Designing a minibinder against a DUF6457 domain-containing protein

The surface that this binder covers is built mostly from helices and mixes nonpolar side chains with charged ones. It belongs to a DUF6457 domain-containing protein from Actinomycetes, and the sequence used here may be a single domain of that protein.

Target sequence: MVLDDWIEALRAELGAELGPDVDVDIRALLDVARVAAHSVDRPAAPLTTFLIGYAAGRAGGGDVHELCRRVTALAESWPPEPR

The starting binder is a helical protein of 94 residues: SLIKKMIRKLTKKAVKVPIRSAKVLANMDDDHPDLDEIIKLFALAGFTIVKLVGLAIELDDDGGDQDDLIKKIIKIANKTIKKANKIIDEIANQ

This is the structural model for those sequences.
Amino acid sequence: MVLDDWIEALRAELGAELGPDVDVDIRALLDVARVAAHSVDRPAAPLTTFLIGYAAGRAGGGDVHELCRRVTALAESWPPEPR
Amino acid sequence: SLIKKMIRKLTKKAVKVPIRSAKVLANMDDDHPDLDEIIKLFALAGFTIVKLVGLAIELDDDGGDQDDLIKKIIKIANKTIKKANKIIDEIANQ
């Protein structure tokens, strides 16, 4: 409900700027958020997705989908082994 | 330049959104009925806002005559930040 309304509002506001791949990126982001919240801590979800967006938005930034995969792997192995 | 100043102001506002979101999530009850939806909402809002800021920076760094597009993106980002903060405030007051 709230999430669906938010996504609809973003699509209406951003239009072509989101591009044709936005649905794929949203699913990947929500998966990362879920894993971060459960494997690390609830506050990690918005902080993690913010940093992914920051990295993807810089010049030479990575693909959002690939960044999400890398971060998911990190979160699934969290906390790191000592040493 | 005026565009760079606008982007700096936008960035300062944008960074506060995920920080405020994280604080709200830290204080929510574990059994809140909408917890999972709110986690997703905050995660998406933070990402969207910073992606828009990054786009404005990239277009400004390209050095082209794209000032009108950059200003439009900044306007959209500010509107998105305002809406996100309103939702964060509403949930924080529950």

All structures and outcomes here are computed, and none has been measured in an experiment. Each trial makes one or more mutations in the incumbent, the best design so far, and is compared with it. Mutations always refer to the binder.

Trial 1. The mutation V50S replaces a branched nonpolar residue in binder helix 2 with a smaller, polar one. The starting design cannot be placed reliably on the target, so the valine has no contacts to describe. The change is predicted to strengthen binding greatly, and this variant becomes the incumbent. The serine lies against target F50, G53 and Y54, and hydrogen bonds to the backbone of F50 and Y54. Such a close approach probably leaves too little room for valine, although this trial cannot separate size from hydrogen bonding.

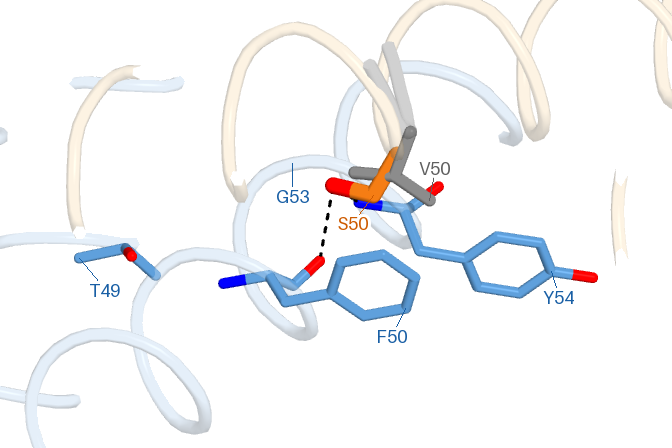
V50S beside target T49, F50, G53 and Y54, with the old side chain in gray, the new one in orange and the target's residues in blue. Only one of the repeated predictions is pictured each time, with dashes for its possible hydrogen bonds; the text goes by what most predictions agree on, which may be fewer bonds.

Trial 2. D36E lengthens an acidic side chain in helix 2 that has no consistent partner on the target. Predicted affinity is about the same, and the incumbent stays. The glutamate only grazes target R34, apparently too loosely for the opposite charges to help.

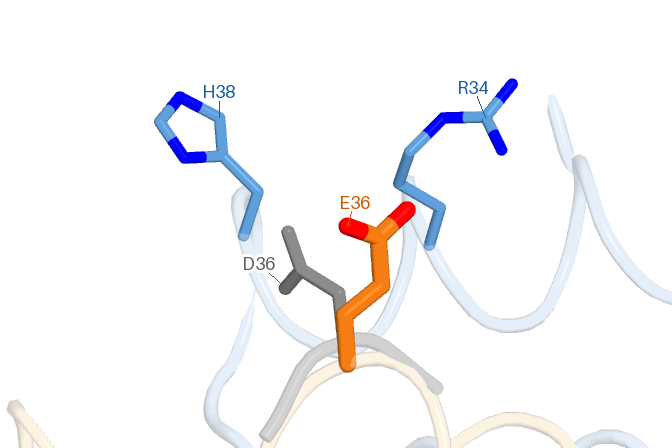
D36E with target R34 and H38.

Trial 3. L35Q, L52Y and G54L are made together in helix 2. In the incumbent, binder L35 rests on target R42, binder L52 rests on target L14, and the glycine skims target Y54, G57 and R58. The variant ranks far lower and is dropped. The glutamine adds a hydrogen bond to target R42, and the tyrosine still meets target L14. The new leucine presses on target Y54 and G57, while nearby binder I57 loses its contacts with target Y54 and R58. Bulk in place of glycine may push the helices apart, but the individual effects are not separated.

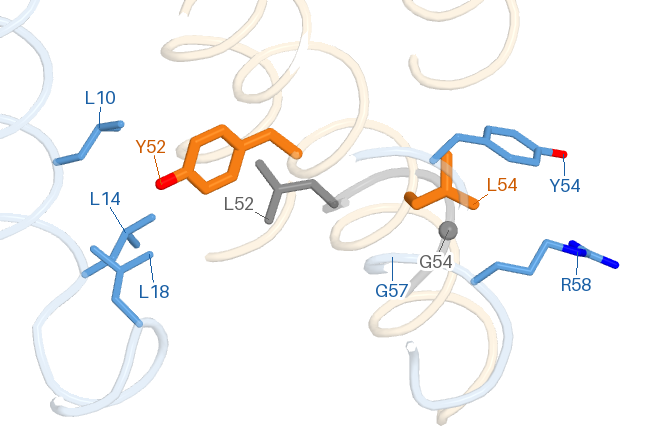
G54L and L52Y with target L10, L14, L18, Y54, G57 and R58.

Trial 4. V15M in helix 1 is combined with V53F and G54D in helix 2. Binder V15 lies on target F50, while binder V53 and G54 both brush target Y54. The result is a much poorer predicted binder, and the incumbent stands. No reliable pose emerges, so contacts cannot explain the loss. This trial and the previous one both replace binder G54, which suggests, without proving, that the position has little room for a side chain.

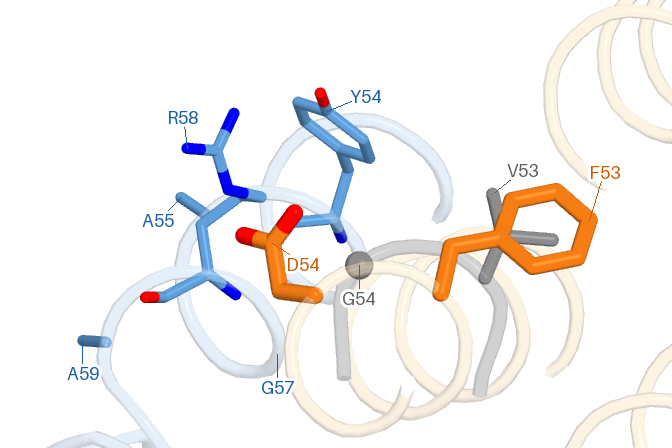
G54D and V53F, laid onto the incumbent's pose, with target Y54, A55, G57, R58 and A59.

Trial 5. A45I enlarges a helix 2 alanine that sits against target W6. The ranking hardly moves, so the alanine remains. Isoleucine meets the same tryptophan, and elsewhere binder P18 loses contact with target L47. The extra carbon atoms seem to find nothing further to cover.

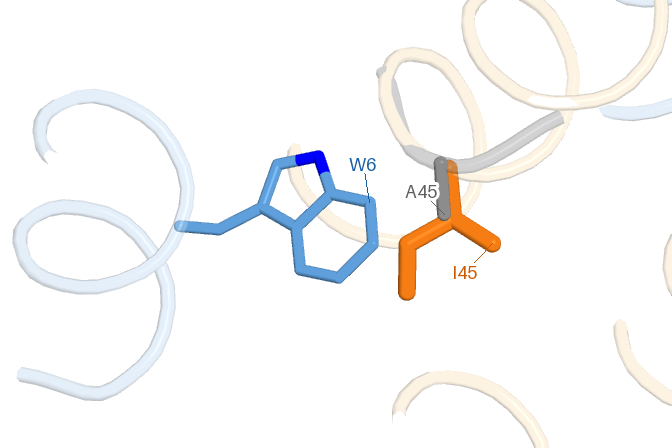
A45I next to target W6.

Trial 6. A45I is now joined by S50A and, in helix 3, K83E. Binder A45 and K83 both touch target W6, and the serine hydrogen bonds to the target backbone. By the score the variant is about level with the incumbent, which is retained. The isoleucine stays on target W6, while the glutamate has no lasting contact. Binder A50 still fits against target F50, G53 and Y54 without the hydrogen bonds. Unless the other mutations compensate, small size probably matters more at this position than the hydroxyl does.

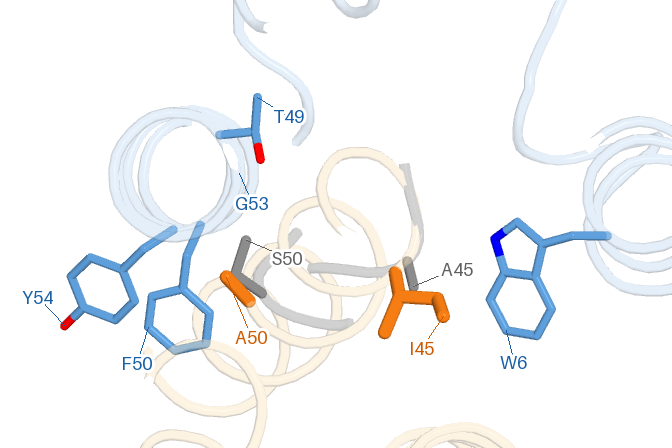
S50A and A45I with target W6, T49, F50, G53 and Y54.

Trial 7. I57L moves the branch point of a helix 2 side chain that leans on target Y54 and R58. Predicted binding is essentially unchanged, and the mutation is not kept. Leucine reaches the same residues, so either nonpolar shape appears to serve.

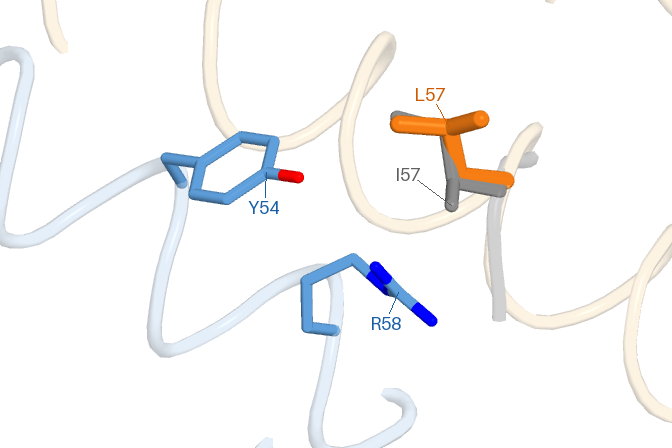
I57L with target Y54 and R58.

Trial 8. E58G removes a helix 2 side chain that lies along target R58 and forms a salt bridge with it. The variant ranks about the same, leaving the incumbent in place. Glycine scarcely reaches the arginine, but a backbone hydrogen bond appears between binder L55 and target G57. The salt bridge may be worth little, as is common for charge pairs near water, or the new bond may offset its loss.

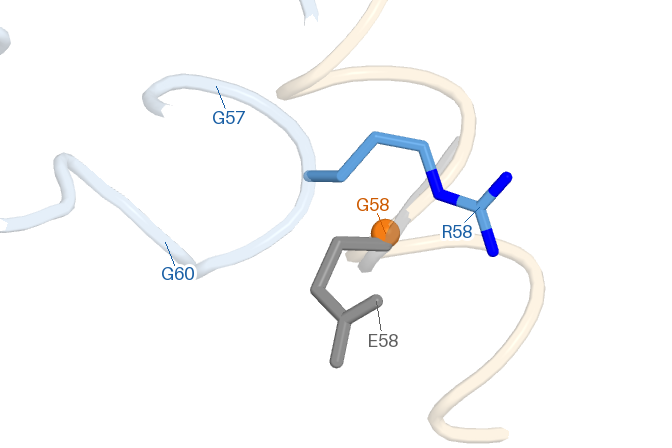
E58G with target G57, R58 and G60.

Trial 9. A43E puts a longer, charged residue in helix 2, where alanine sits against target T49 and hydrogen bonds to it through the binder backbone. Predicted affinity is far lower, and the alanine stays. The glutamate keeps both interactions and also reaches target L30 and A33, while binder I39 loses target A37 and binder T48 loses target L10. The likely cost is forcing a carboxylate into a tight, largely nonpolar space, where it gives up water without finding a countercharge.

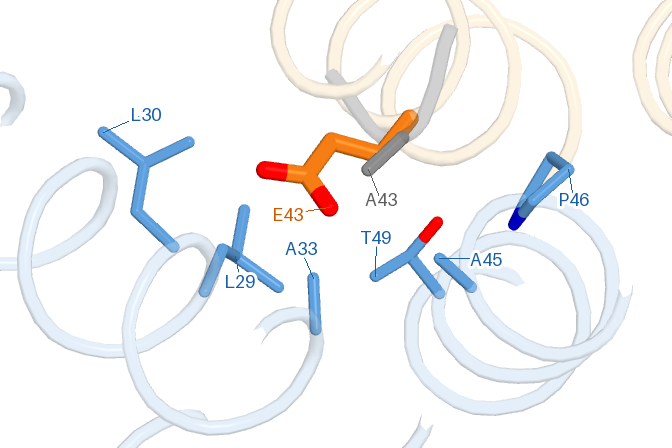
A43E among target L29, L30, A33, A45, P46 and T49.

Trial 10. E37W, A45Y and L52M all fall in helix 2. Binder E37 touches target L3 and hydrogen bonds to the backbone of target V2 and L3, while the alanine and leucine meet target W6 and L14, respectively. The combination makes little difference to predicted binding and is set aside. The new tryptophan settles on target W6, but neither the tyrosine nor the methionine holds a contact, and binder L44 leaves target W6 and I7. Gains and losses may cancel, or these positions may simply be tolerant.

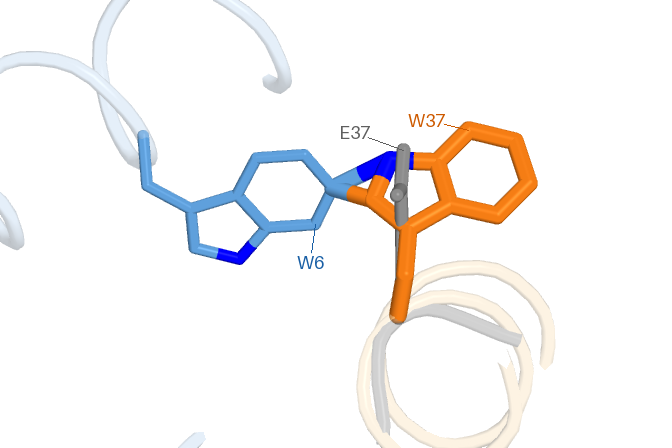
E37W beside target W6, with the old binder laid onto the new pose.

Trial 11. A45I, K51F and E58K are combined in helix 2. Beforehand, the alanine touches target W6, the lysine lies over target G53 and G61, and the glutamate pairs with target R58. This variant is far superior by the score, and all three mutations pass into the new incumbent. Binder F51 nestles among target L14, E17, L18, G53, A56, G57 and G61. Binder K58 runs along target R58, A59 and G60 without the salt bridge, and binder I45 stays on target W6. An aromatic ring filling a largely nonpolar hollow is a plausible explanation, especially as A45I alone is neutral, but no variant separates K51F from E58K.

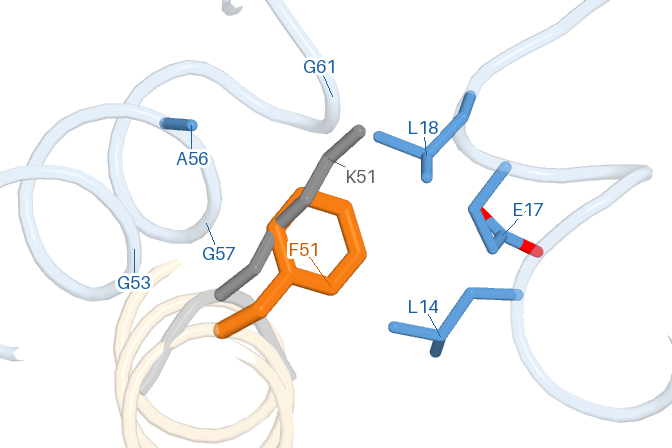
K51F with target L14, E17, L18, G53, A56, G57 and G61.

Trial 12. L52K places a positive charge in helix 2, where leucine contacts target L14. The mutation is predicted to weaken binding and is rejected. The lysine forms salt bridges with target E13 and E17 instead, while binder T48 loses its hydrogen bond to target W6 and binder I87 leaves target V2. Losing the leucine's contact is probably not the whole reason, since it also disappears in trials 6 and 10. The charge pairs may fail to repay the cost of shedding water and shifting the interface.

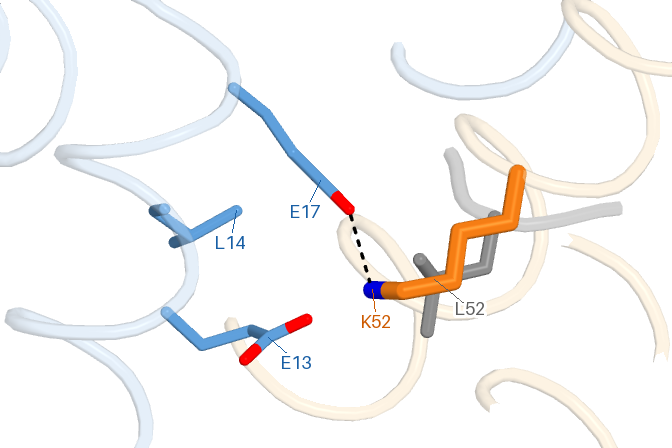
L52K with target E13, L14 and E17.

Trial 13. I19K swaps a helix 1 isoleucine, in only glancing contact with target L47, for lysine. The two designs rank about equally, and the incumbent is kept. The lysine finds no regular partner on the target and presumably faces water, where a charge is easily accommodated.

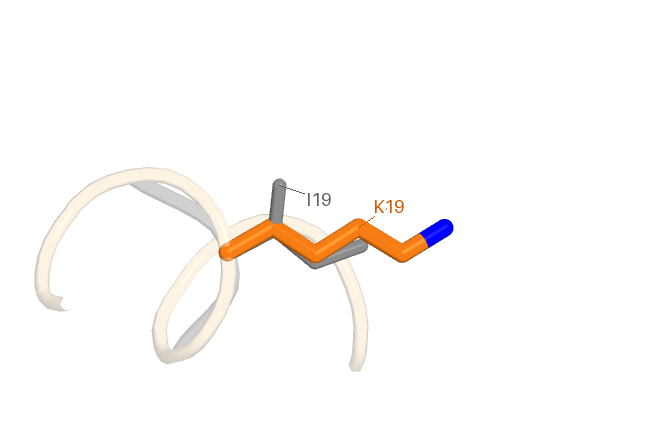
I19K, with no target residue near enough to be drawn.

Trial 14. A22M extends a helix 1 residue that rests on target P43. Predicted affinity stays about where it was, so the mutation is not carried forward. Methionine touches both target P43 and L47. The added contact may be too peripheral to pay for ordering a flexible side chain.

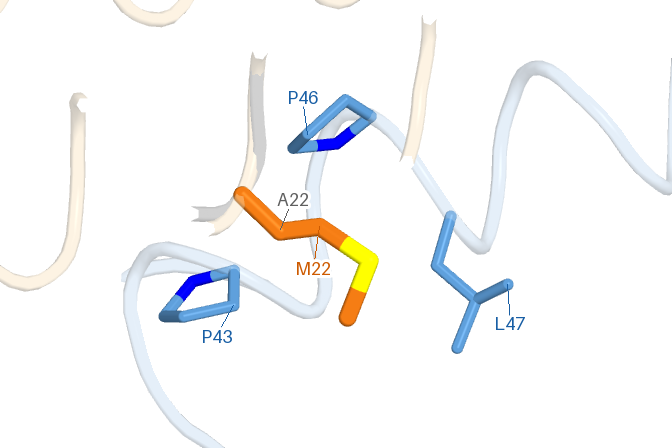
A22M with target P43, P46 and L47.

Trial 15. A14V and P18I in helix 1 accompany D29W in the following loop. The proline lies on target F50, the alanine just reaches that ring, and the aspartate grazes target R42. The variant is inferior by the score, and the incumbent holds. Valine and isoleucine both contact target F50, the isoleucine adds target L47, and the tryptophan remains at the fringe of target R42. Meanwhile binder V15 loses target F50, binder S21 loses target P46, and binder T48 loses its hydrogen bond. The new side chains may reseat helix 1, though no single mutation can be blamed.

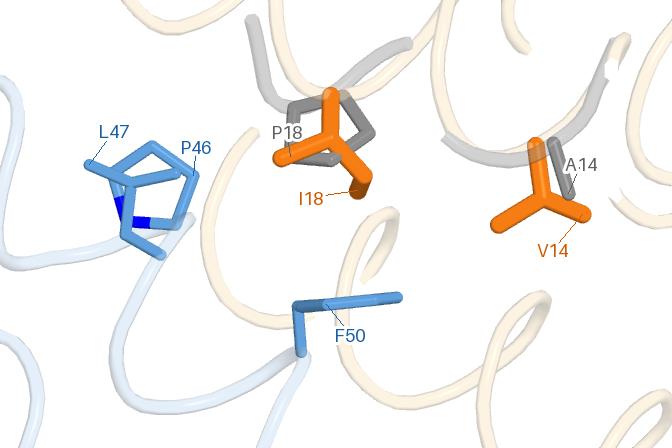
P18I and A14V with target P46, L47 and F50.

Trial 16. A14E, L44S and I76K put a polar residue in each helix. The alanine brushes target F50, the leucine lies against target I7, L29 and L30, and the isoleucine just reaches target E13. The variant is a comparable predicted binder and does not replace the incumbent. The glutamate now rests on target F50, the serine hydrogen bonds to target W6 as binder T48 stops doing so, and the lysine lies against target E13. These contacts may balance the lost nonpolar packing.

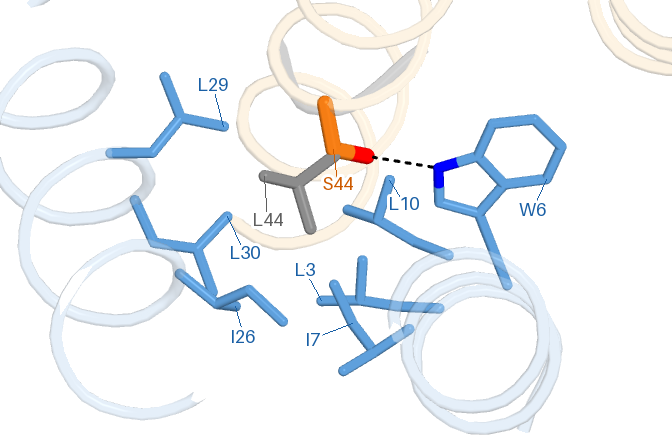
L44S with target L3, W6, I7, L10, I26, L29 and L30.

The best design overall comes from trial 11. It carries A45I, V50S, K51F and E58K, ranks far higher than the start, and has a confidently predicted interface.

Final sequence: SLIKKMIRKLTKKAVKVPIRSAKVLANMDDDHPDLDEIIKLFALIGFTISFLVGLAIKLDDDGGDQDDLIKKIIKIANKTIKKANKIIDEIANQ

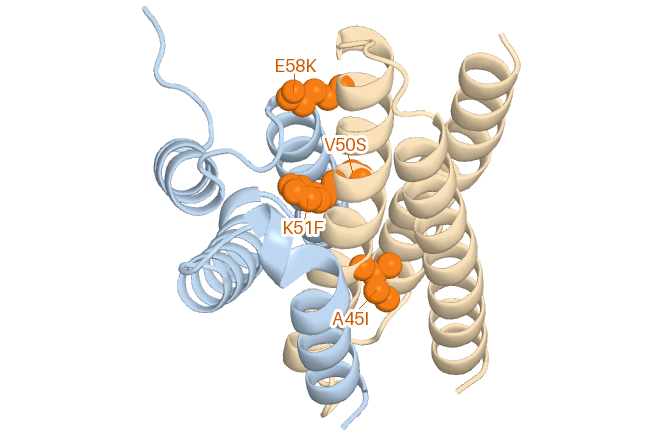
The whole final complex, with the target in pale blue, the binder in pale orange and the side chains that differ from the start as orange spheres.

Against this target, the predictions favor a binder whose second helix lies very close to the surface. Binder position 50 should be small, serine or apparently alanine, to fit against target F50, G53 and Y54. Alanine suits binder position 43 beside target T49, and glycine is the safest choice at binder position 54. The top design pairs phenylalanine at position 51, reaching target L14 and L18, with lysine at 58, and keeps nonpolar residues at 52 and 57. Around this core, helix 1 and the following loop cover target R42, P43, P46 and F50, while helices 2 and 3 share target W6.

The predictions disfavor valine at binder position 50, glutamate at 43 and lysine at 52. Less certainly, they disfavor larger residues at 54 and the combination of bulkier residues at 14, 18 and 29. The single changes tried at binder positions 19, 22, 36, 45, 57 and 58 make little difference. Overall, they favor a close fit with suitably placed nonpolar side chains over added salt bridges or extra contacts at the rim.